Side-chain swaps in a nanobody against a KEOPS complex subunit

The target was a KEOPS complex subunit from Methanonatronarchaeia.

Target sequence: MREPEVMGKLELETDSPEVVYGAVEPDNLPNIKTEVTDGKVVFRYTFDNIRQAIASLDDILKCVDVAEEVDSLWK

Starting nanobody, numbered sequentially along the chain: QVQLQESGGGLVQPGGSLRLSCAASGSTSGINLMGWYRQDPGKGRELVALIFNNGVPDYAGSVKGRFTISRDNAKNTVYLEMSSLKPEDTAVYYCNARQLRDRDDREEFWGQGTQVTVSS

Modelled complex:
Amino acid sequence: MREPEVMGKLELETDSPEVVYGAVEPDNLPNIKTEVTDGKVVFRYTFDNIRQAIASLDDILKCVDVAEEVDSLWK
Amino acid sequence: QVQLQESGGGLVQPGGSLRLSCAASGSTSGINLMGWYRQDPGKGRELVALIFNNGVPDYAGSVKGRFTISRDNAKNTVYLEMSSLKPEDTAVYYCNARQLRDRDDREEFWGQGTQVTVSS
Repeated sequence: MREPEVMGKLELETDSPEVVYGAVEPDNLPNIKTEVTDGKVVFRYTFDNIRQAIASLDDILKCVDVAEEVDSLWK
Repeated sequence: QVQLQESGGGLVQPGGSLRLSCAASGSTSGINLMGWYRQDPGKGRELVALIFNNGVPDYAGSVKGRFTISRDNAKNTVYLEMSSLKPEDTAVYYCNARQLRDRDDREEFWGQGTQVTVSS
């Protein structure tokens, strides 16, 4: 049975998009294109299957959690 | 397990420049964030600048445009280039390194500090 191709975009609005970008380390995420815009970090992705998608997006969210802790260092 | 050694502090006149260095040694493979704090006598430490392993920096508003943080990954060394120095920049500057892999694997390390004095 053929597994679905998963594609999409995640936009994260944040006061500190550069911190999120740094914490995610996008050079280590070859299936994900990451860019910084004013007030946002945008992740664009295509995965071969749902299992790959879940693991990869979980890693991104863990990195976002780290970035929020780093932002708190400024407050 | 991680040791941080600062250098480059000193006495400089207003408007002058200094370059601070922080060399990291020991078990450094997990370090993913380094930065500089500064402290006046009797006060808490103020975060000045941060830099991630990928070279992305972040700065306190009071130093943006005047200070530049950078790193040499081959030497595990972080630099703070300070220009247009003002008397209010006078402080002990501390290097800081962090392991921020996940909530259960977080470590923080400090250097001993280097004095920067900006005085006429």

All structures and binding effects described here were predicted by computation, and none was measured in an experiment.

The first design carried p.Asn54His in the nanobody's CDR2, where Asn54 lay against target Gly22 and hydrogen-bonded to its backbone. Predicted binding was essentially unchanged, so the starting nanobody remained the reference for comparison. Histidine kept that bond, added one to the backbone of target Val24, and touched Val24 and Glu25. The nanobody's Phe52 lost contact with target Val19, which may have offset these gains.

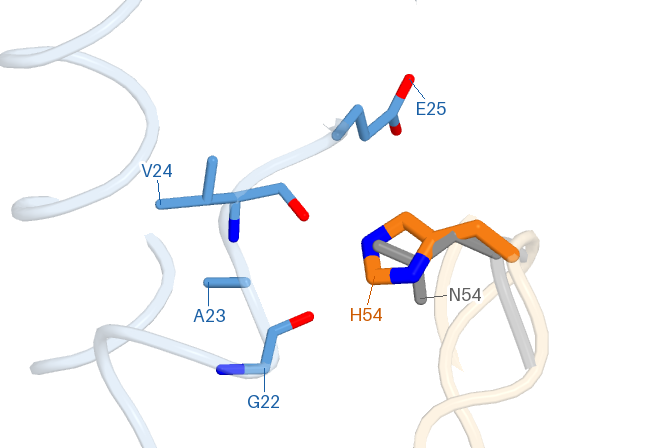
The p.Asn54His swap near target Gly22, Val24 and Glu25, with the old side chain in gray, the new one in orange and target residues in blue. Throughout, dashed lines are the polar contacts of just the one model drawn; the text counts only contacts that most of the models share.

At the same position, p.Asn54Phe replaced the amide bonded to target Gly22 with an aromatic ring. Predicted affinity decreased sharply, and no reliable pose emerged. Unlike asparagine and histidine, phenylalanine has no side-chain hydrogen-bond donor, which the target backbone here may have needed.

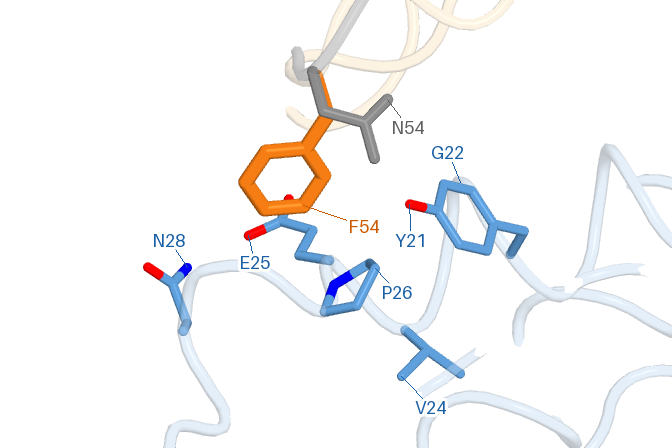
The p.Asn54Phe swap laid onto the earlier pose, near target Gly22, Val24 and Glu25.

In CDR3, p.Leu100Arg changed a leucine that rested on target Val66. This design ranked worse and could not be placed with confidence. A charged side chain was probably a poor partner for the hydrophobic valine.

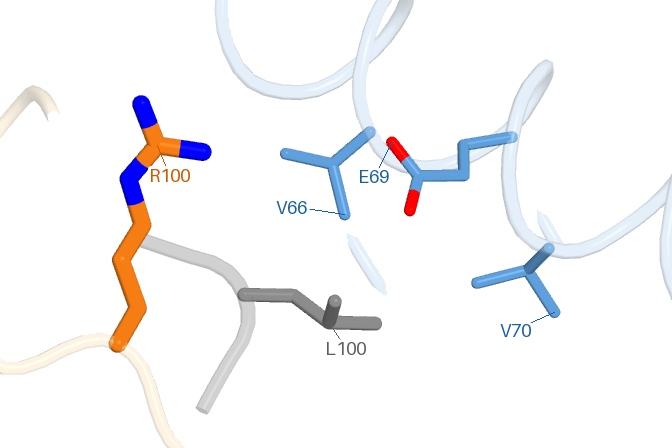
The p.Leu100Arg swap laid onto the earlier pose, near target Val66, Glu69 and Val70.

The swap p.Phe52Thr removed a CDR2 ring that touched target Val19, Gly22, Ala23 and Val70. Predicted binding was improved, and this design became the reference. Threonine kept only Val19 and Gly22, and the nanobody's Asn54 lost its backbone bond. However, its Asn53 gained a hydrogen bond to target Glu25, and its Arg98 a salt bridge to target Glu69. The smaller side chain may have let the loops settle more comfortably against the helices.

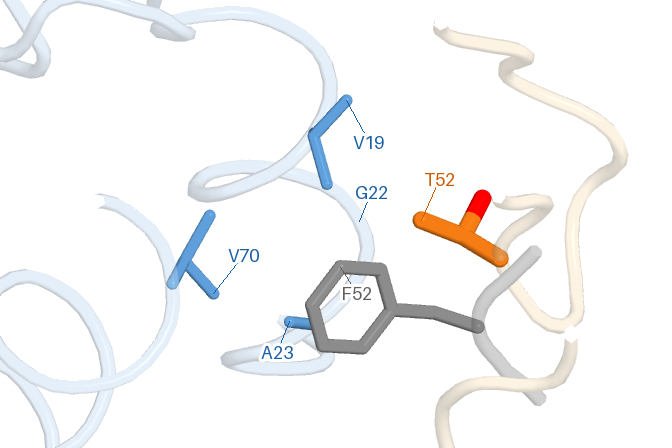
The p.Phe52Thr swap with target Val19, Gly22, Ala23 and Val70.

Next came p.Asp58Ile in CDR2. Asp58 hydrogen-bonded to target Ser16 and Trp74, and also leaned on Val19 and Trp74. The swap was predicted to be very harmful, leaving no dependable pose. Isoleucine could not supply either hydrogen bond, a likely cause.

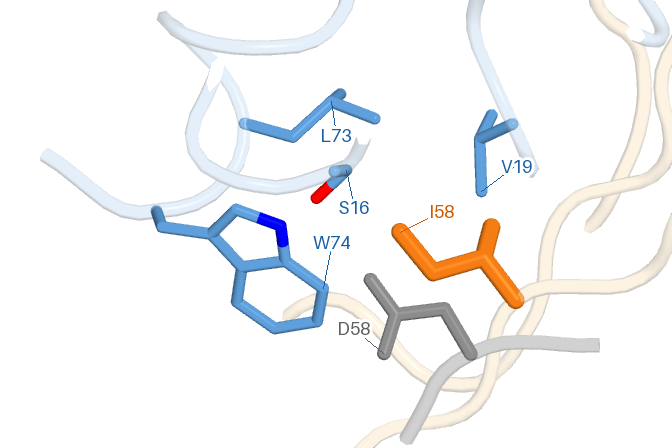
The p.Asp58Ile swap with target Ser16, Val19, Leu73 and Trp74.

With p.Arg101Leu, the design changed a CDR3 arginine that only grazed the target, including Val24, Lys62 and Val66. It ranked about level with the reference and was not kept. Leucine made no lasting target contact, and nearby packing changed modestly, suggesting that this side chain contributed little.

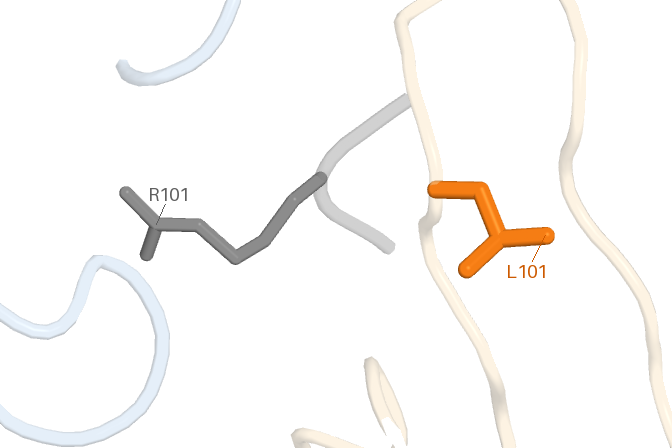
The p.Arg101Leu swap, with no target residue close enough to draw.

The swap p.Asp58Met put a flexible, nonpolar chain in place of the aspartate bonded to target Ser16 and Trp74. Predicted binding was greatly reduced, again without a trustworthy pose. Since both branched and flexible hydrophobic residues fared badly, the site probably needed a polar hydrogen-bond acceptor.

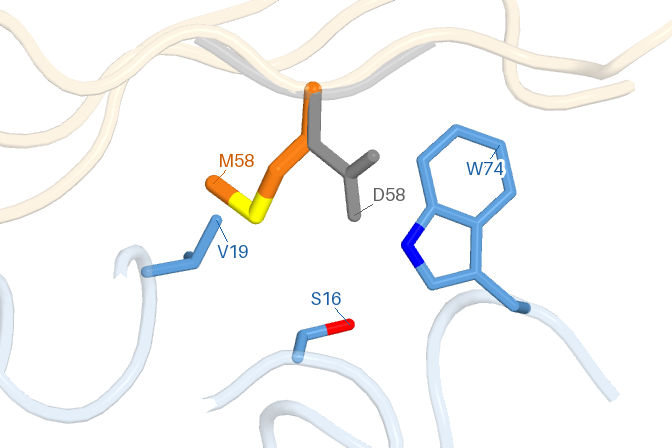
The p.Asp58Met swap laid onto the earlier pose, near target Ser16, Val19 and Trp74.

Next door in CDR2, p.Pro57Val replaced a proline that brushed target Val19. It was predicted to be harmless but brought no gain. Valine had no steady contact, and the pose shifted: the nanobody's Thr52 left target Val19 and Gly22, while its Leu33 and Leu50 met target Val70. These changes may have cancelled out.

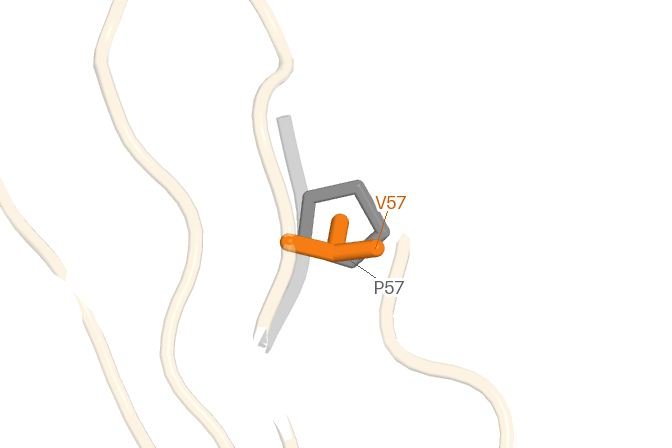
The p.Pro57Val swap, with no target residue near enough to show.

In CDR1, p.Ile31Thr altered a residue in faint contact with target Glu25. Predicted affinity stayed about the same. Threonine did not engage the target, so its hydroxyl apparently found no partner there.

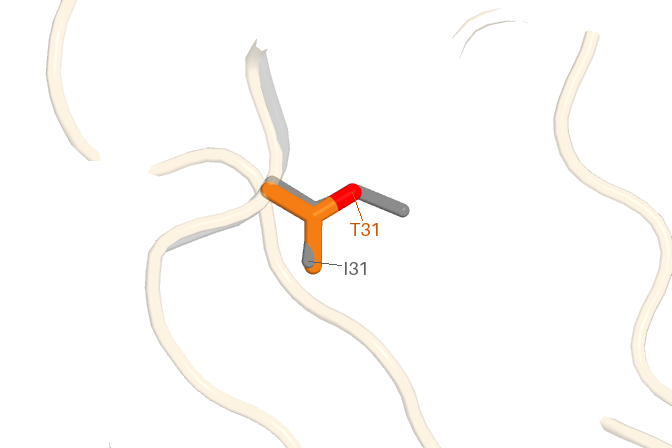
The p.Ile31Thr swap, with no target residue within drawing range.

The design with p.Pro57Ala revisited the proline that skimmed target Val19. It was expected neither to help nor to hurt, and the reference stood. Alanine made no steady contact, although the nanobody's Asp102 now touched target Lys62. Like valine, it suggested that the proline ring was dispensable.

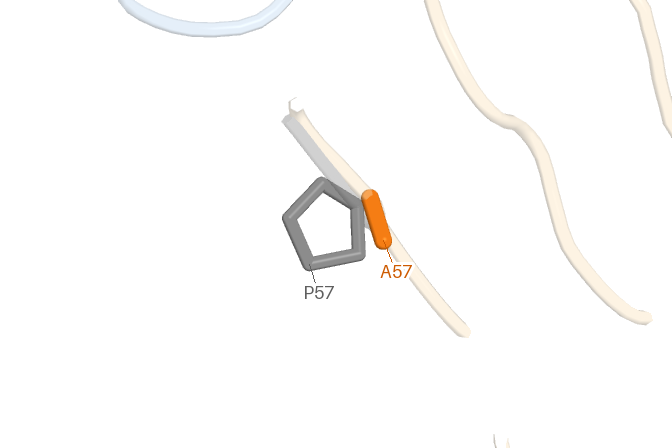
The p.Pro57Ala swap, with no target residue close enough to draw.

The swap p.Asp102Pro changed a CDR3 aspartate that had no steady target contact in the reference. Predicted affinity increased, and this design became the new reference. Proline nestled against target Val24, Asp27, Lys62, Cys63 and Val66, and the nanobody's Arg103 gained a salt bridge to target Asp59. Its Asn53 and Asp58 lost their hydrogen bonds to target Glu25 and Trp74, respectively. The compact, nonpolar ring probably suited this partly hydrophobic site between helices, and may also have stiffened the loop.

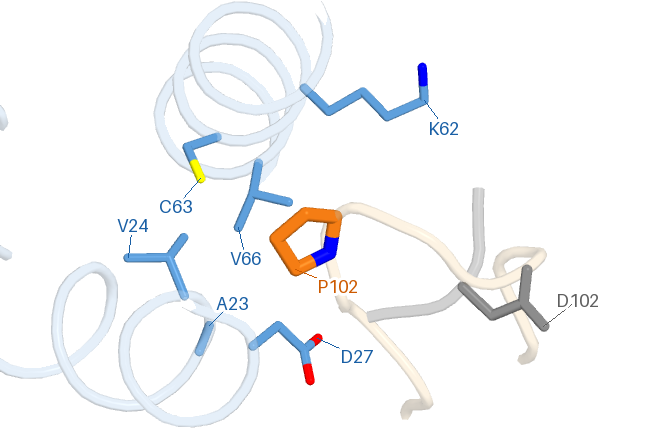
The p.Asp102Pro swap with target Val24, Asp27, Lys62, Cys63 and Val66.

Also in CDR3, p.Arg98Tyr replaced an arginine lying against target Leu73. The design ranked far worse. Tyrosine reached target Val66 and Val70, but the pose moved, pulling the nanobody's Pro102 off target Val24 and Lys62 and breaking the bond from its Asp58 to target Ser16. The rigid ring seemed to gain packing at the expense of more useful contacts.

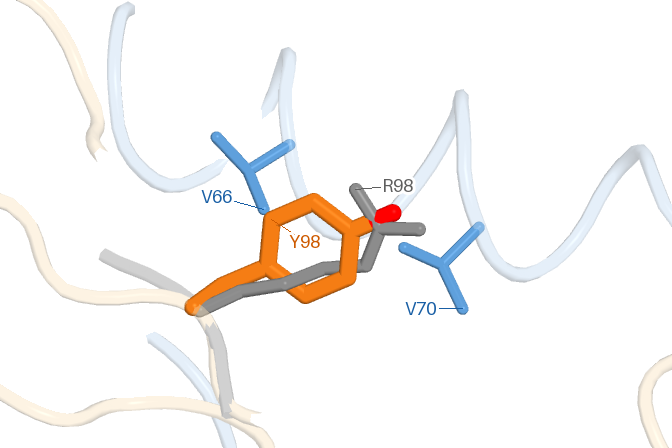
The p.Arg98Tyr swap with target Val66 and Val70.

Back in CDR2, p.Val56Ser changed a valine that touched target Glu18. It was predicted to be helpful and was carried forward in a new reference. Serine touched the same glutamate, so the contacts did not explain the gain. A small polar group may simply have suited this charged neighbor better.

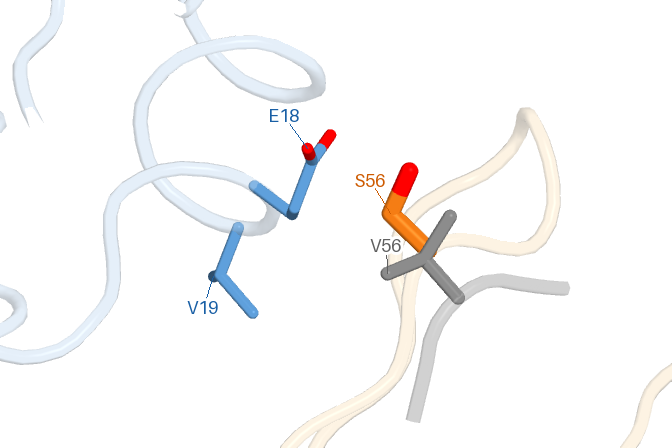
The p.Val56Ser swap with target Glu18 and Val19.

The swap p.Leu100Arg was then applied to this reference, in which Leu100 rested on target Glu69. It was expected to hurt substantially. Arginine formed a salt bridge with target Asp65, but the pose shifted. The nanobody's Asn32 lost its bond to the backbone of target Ala23, and its Thr52 left target Val19 and Gly22. The new charge pair apparently did not repay that disruption.

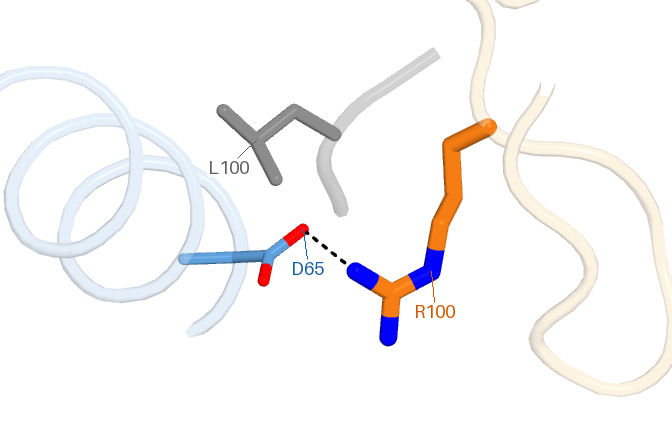
The p.Leu100Arg swap with target Asp65.

With p.Arg103Pro, the design replaced the CDR3 arginine that formed a salt bridge with target Asp59. Predicted affinity fell steeply. Proline made no steady contact, and the neighboring Pro102 slipped off target Val24 and Lys62. Both the missing charge and the constraint of two consecutive prolines could have contributed.

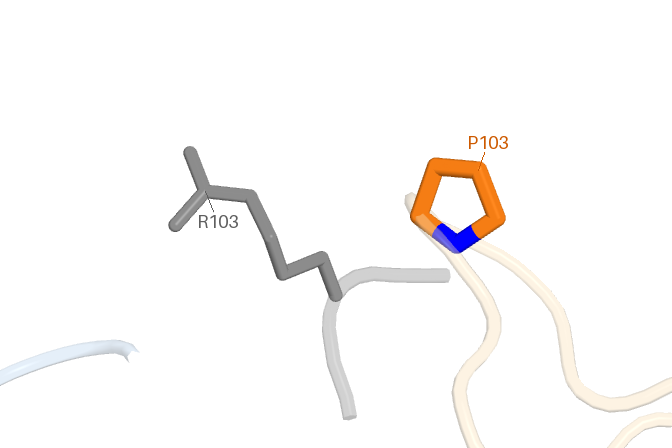
The p.Arg103Pro swap, with no target residue near enough to show.

The swap p.Leu100Met offered another replacement for the leucine against target Glu69. Predicted binding was about unchanged, and leucine was retained. Methionine touched target Glu69 and Val70. Together with the arginine designs, this suggested a preference for an uncharged, hydrophobic side chain.

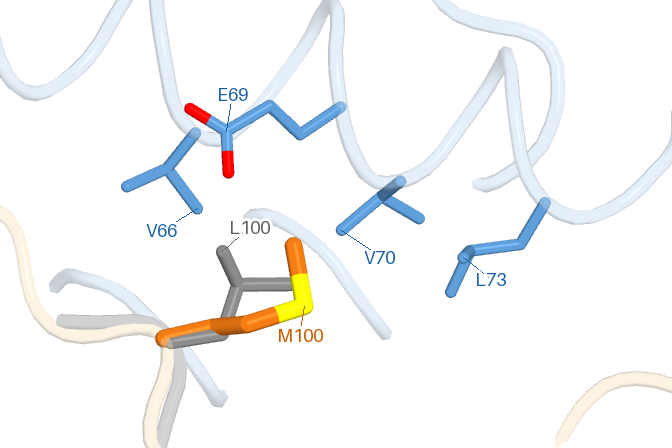
The p.Leu100Met swap with target Val66, Glu69, Val70 and Leu73.

In CDR1, p.Leu33Phe enlarged a residue that only lightly touched target Val19 and Leu73. The design ranked much worse, and its pose was uncertain. The ring may have been too bulky for the space against the target helices, despite their hydrophobic character.

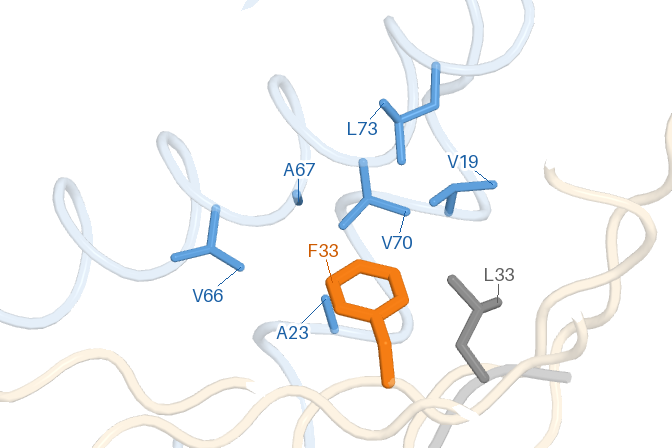
The p.Leu33Phe swap with target Val19, Ala23, Val66, Val70 and Leu73.

The swap p.Ser56Ile replaced the CDR2 serine beside target Glu18. Predicted binding was reduced, so serine stayed. Isoleucine still touched Glu18, but serine had now outranked two branched hydrophobic residues, consistent with a preference for something small and polar.

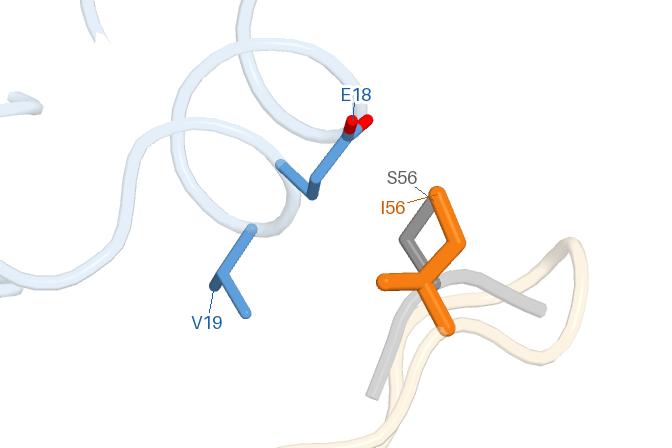
The p.Ser56Ile swap with target Glu18 and Val19.

The best design overall carried p.Phe52Thr + p.Val56Ser + p.Asp102Pro. It ranked far better than the starting nanobody, and its interface was predicted with moderate confidence.

Final sequence: QVQLQESGGGLVQPGGSLRLSCAASGSTSGINLMGWYRQDPGKGRELVALITNNGSPDYAGSVKGRFTISRDNAKNTVYLEMSSLKPEDTAVYYCNARQLRPRDDREEFWGQGTQVTVSS

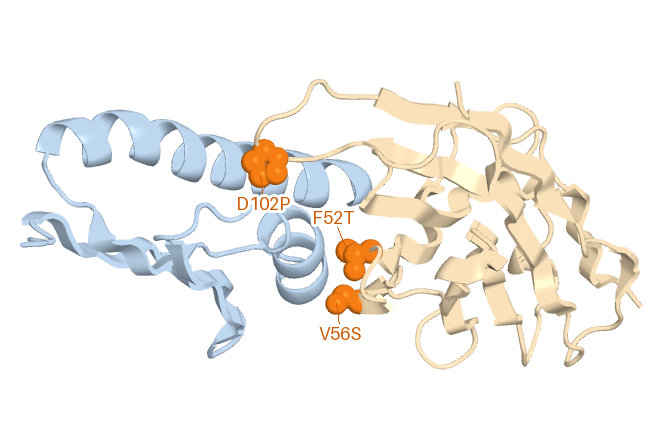
The whole final complex, with the target in pale blue, the nanobody in pale orange and the side chains that differ from the start as orange spheres.

The predictions favored a binder that met this largely helical surface with compact side chains and well-placed polar groups. In CDR2, that meant a small Thr52 against target Val19 and Gly22, a polar Ser56 beside target Glu18, and Asp58 accepting a hydrogen bond from target Ser16. Position 54 appeared to need a hydrogen-bond donor, at least in the starting design. In CDR3, the predictions favored Pro102 among target Val24, Cys63 and Val66, Arg103 paired with target Asp59, Arg98 along target Leu73, and leucine or methionine at 100.

Other modelled contacts were never tested by a swap: the nanobody's Leu47 and Leu50 covered target Leu73 and Trp74, its Arg106 paired with target Glu69, and its Asn32 bonded to the backbone of target Ala23. Nanobody positions 31, 57 and 101 tolerated the changes tried. The predictions argued against phenylalanine at 33, 52 or 54, tyrosine at 98, hydrophobic residues at 56 or 58, arginine at 100 and proline at 103. New contacts were generally a poor trade when they displaced those already holding the nanobody in place.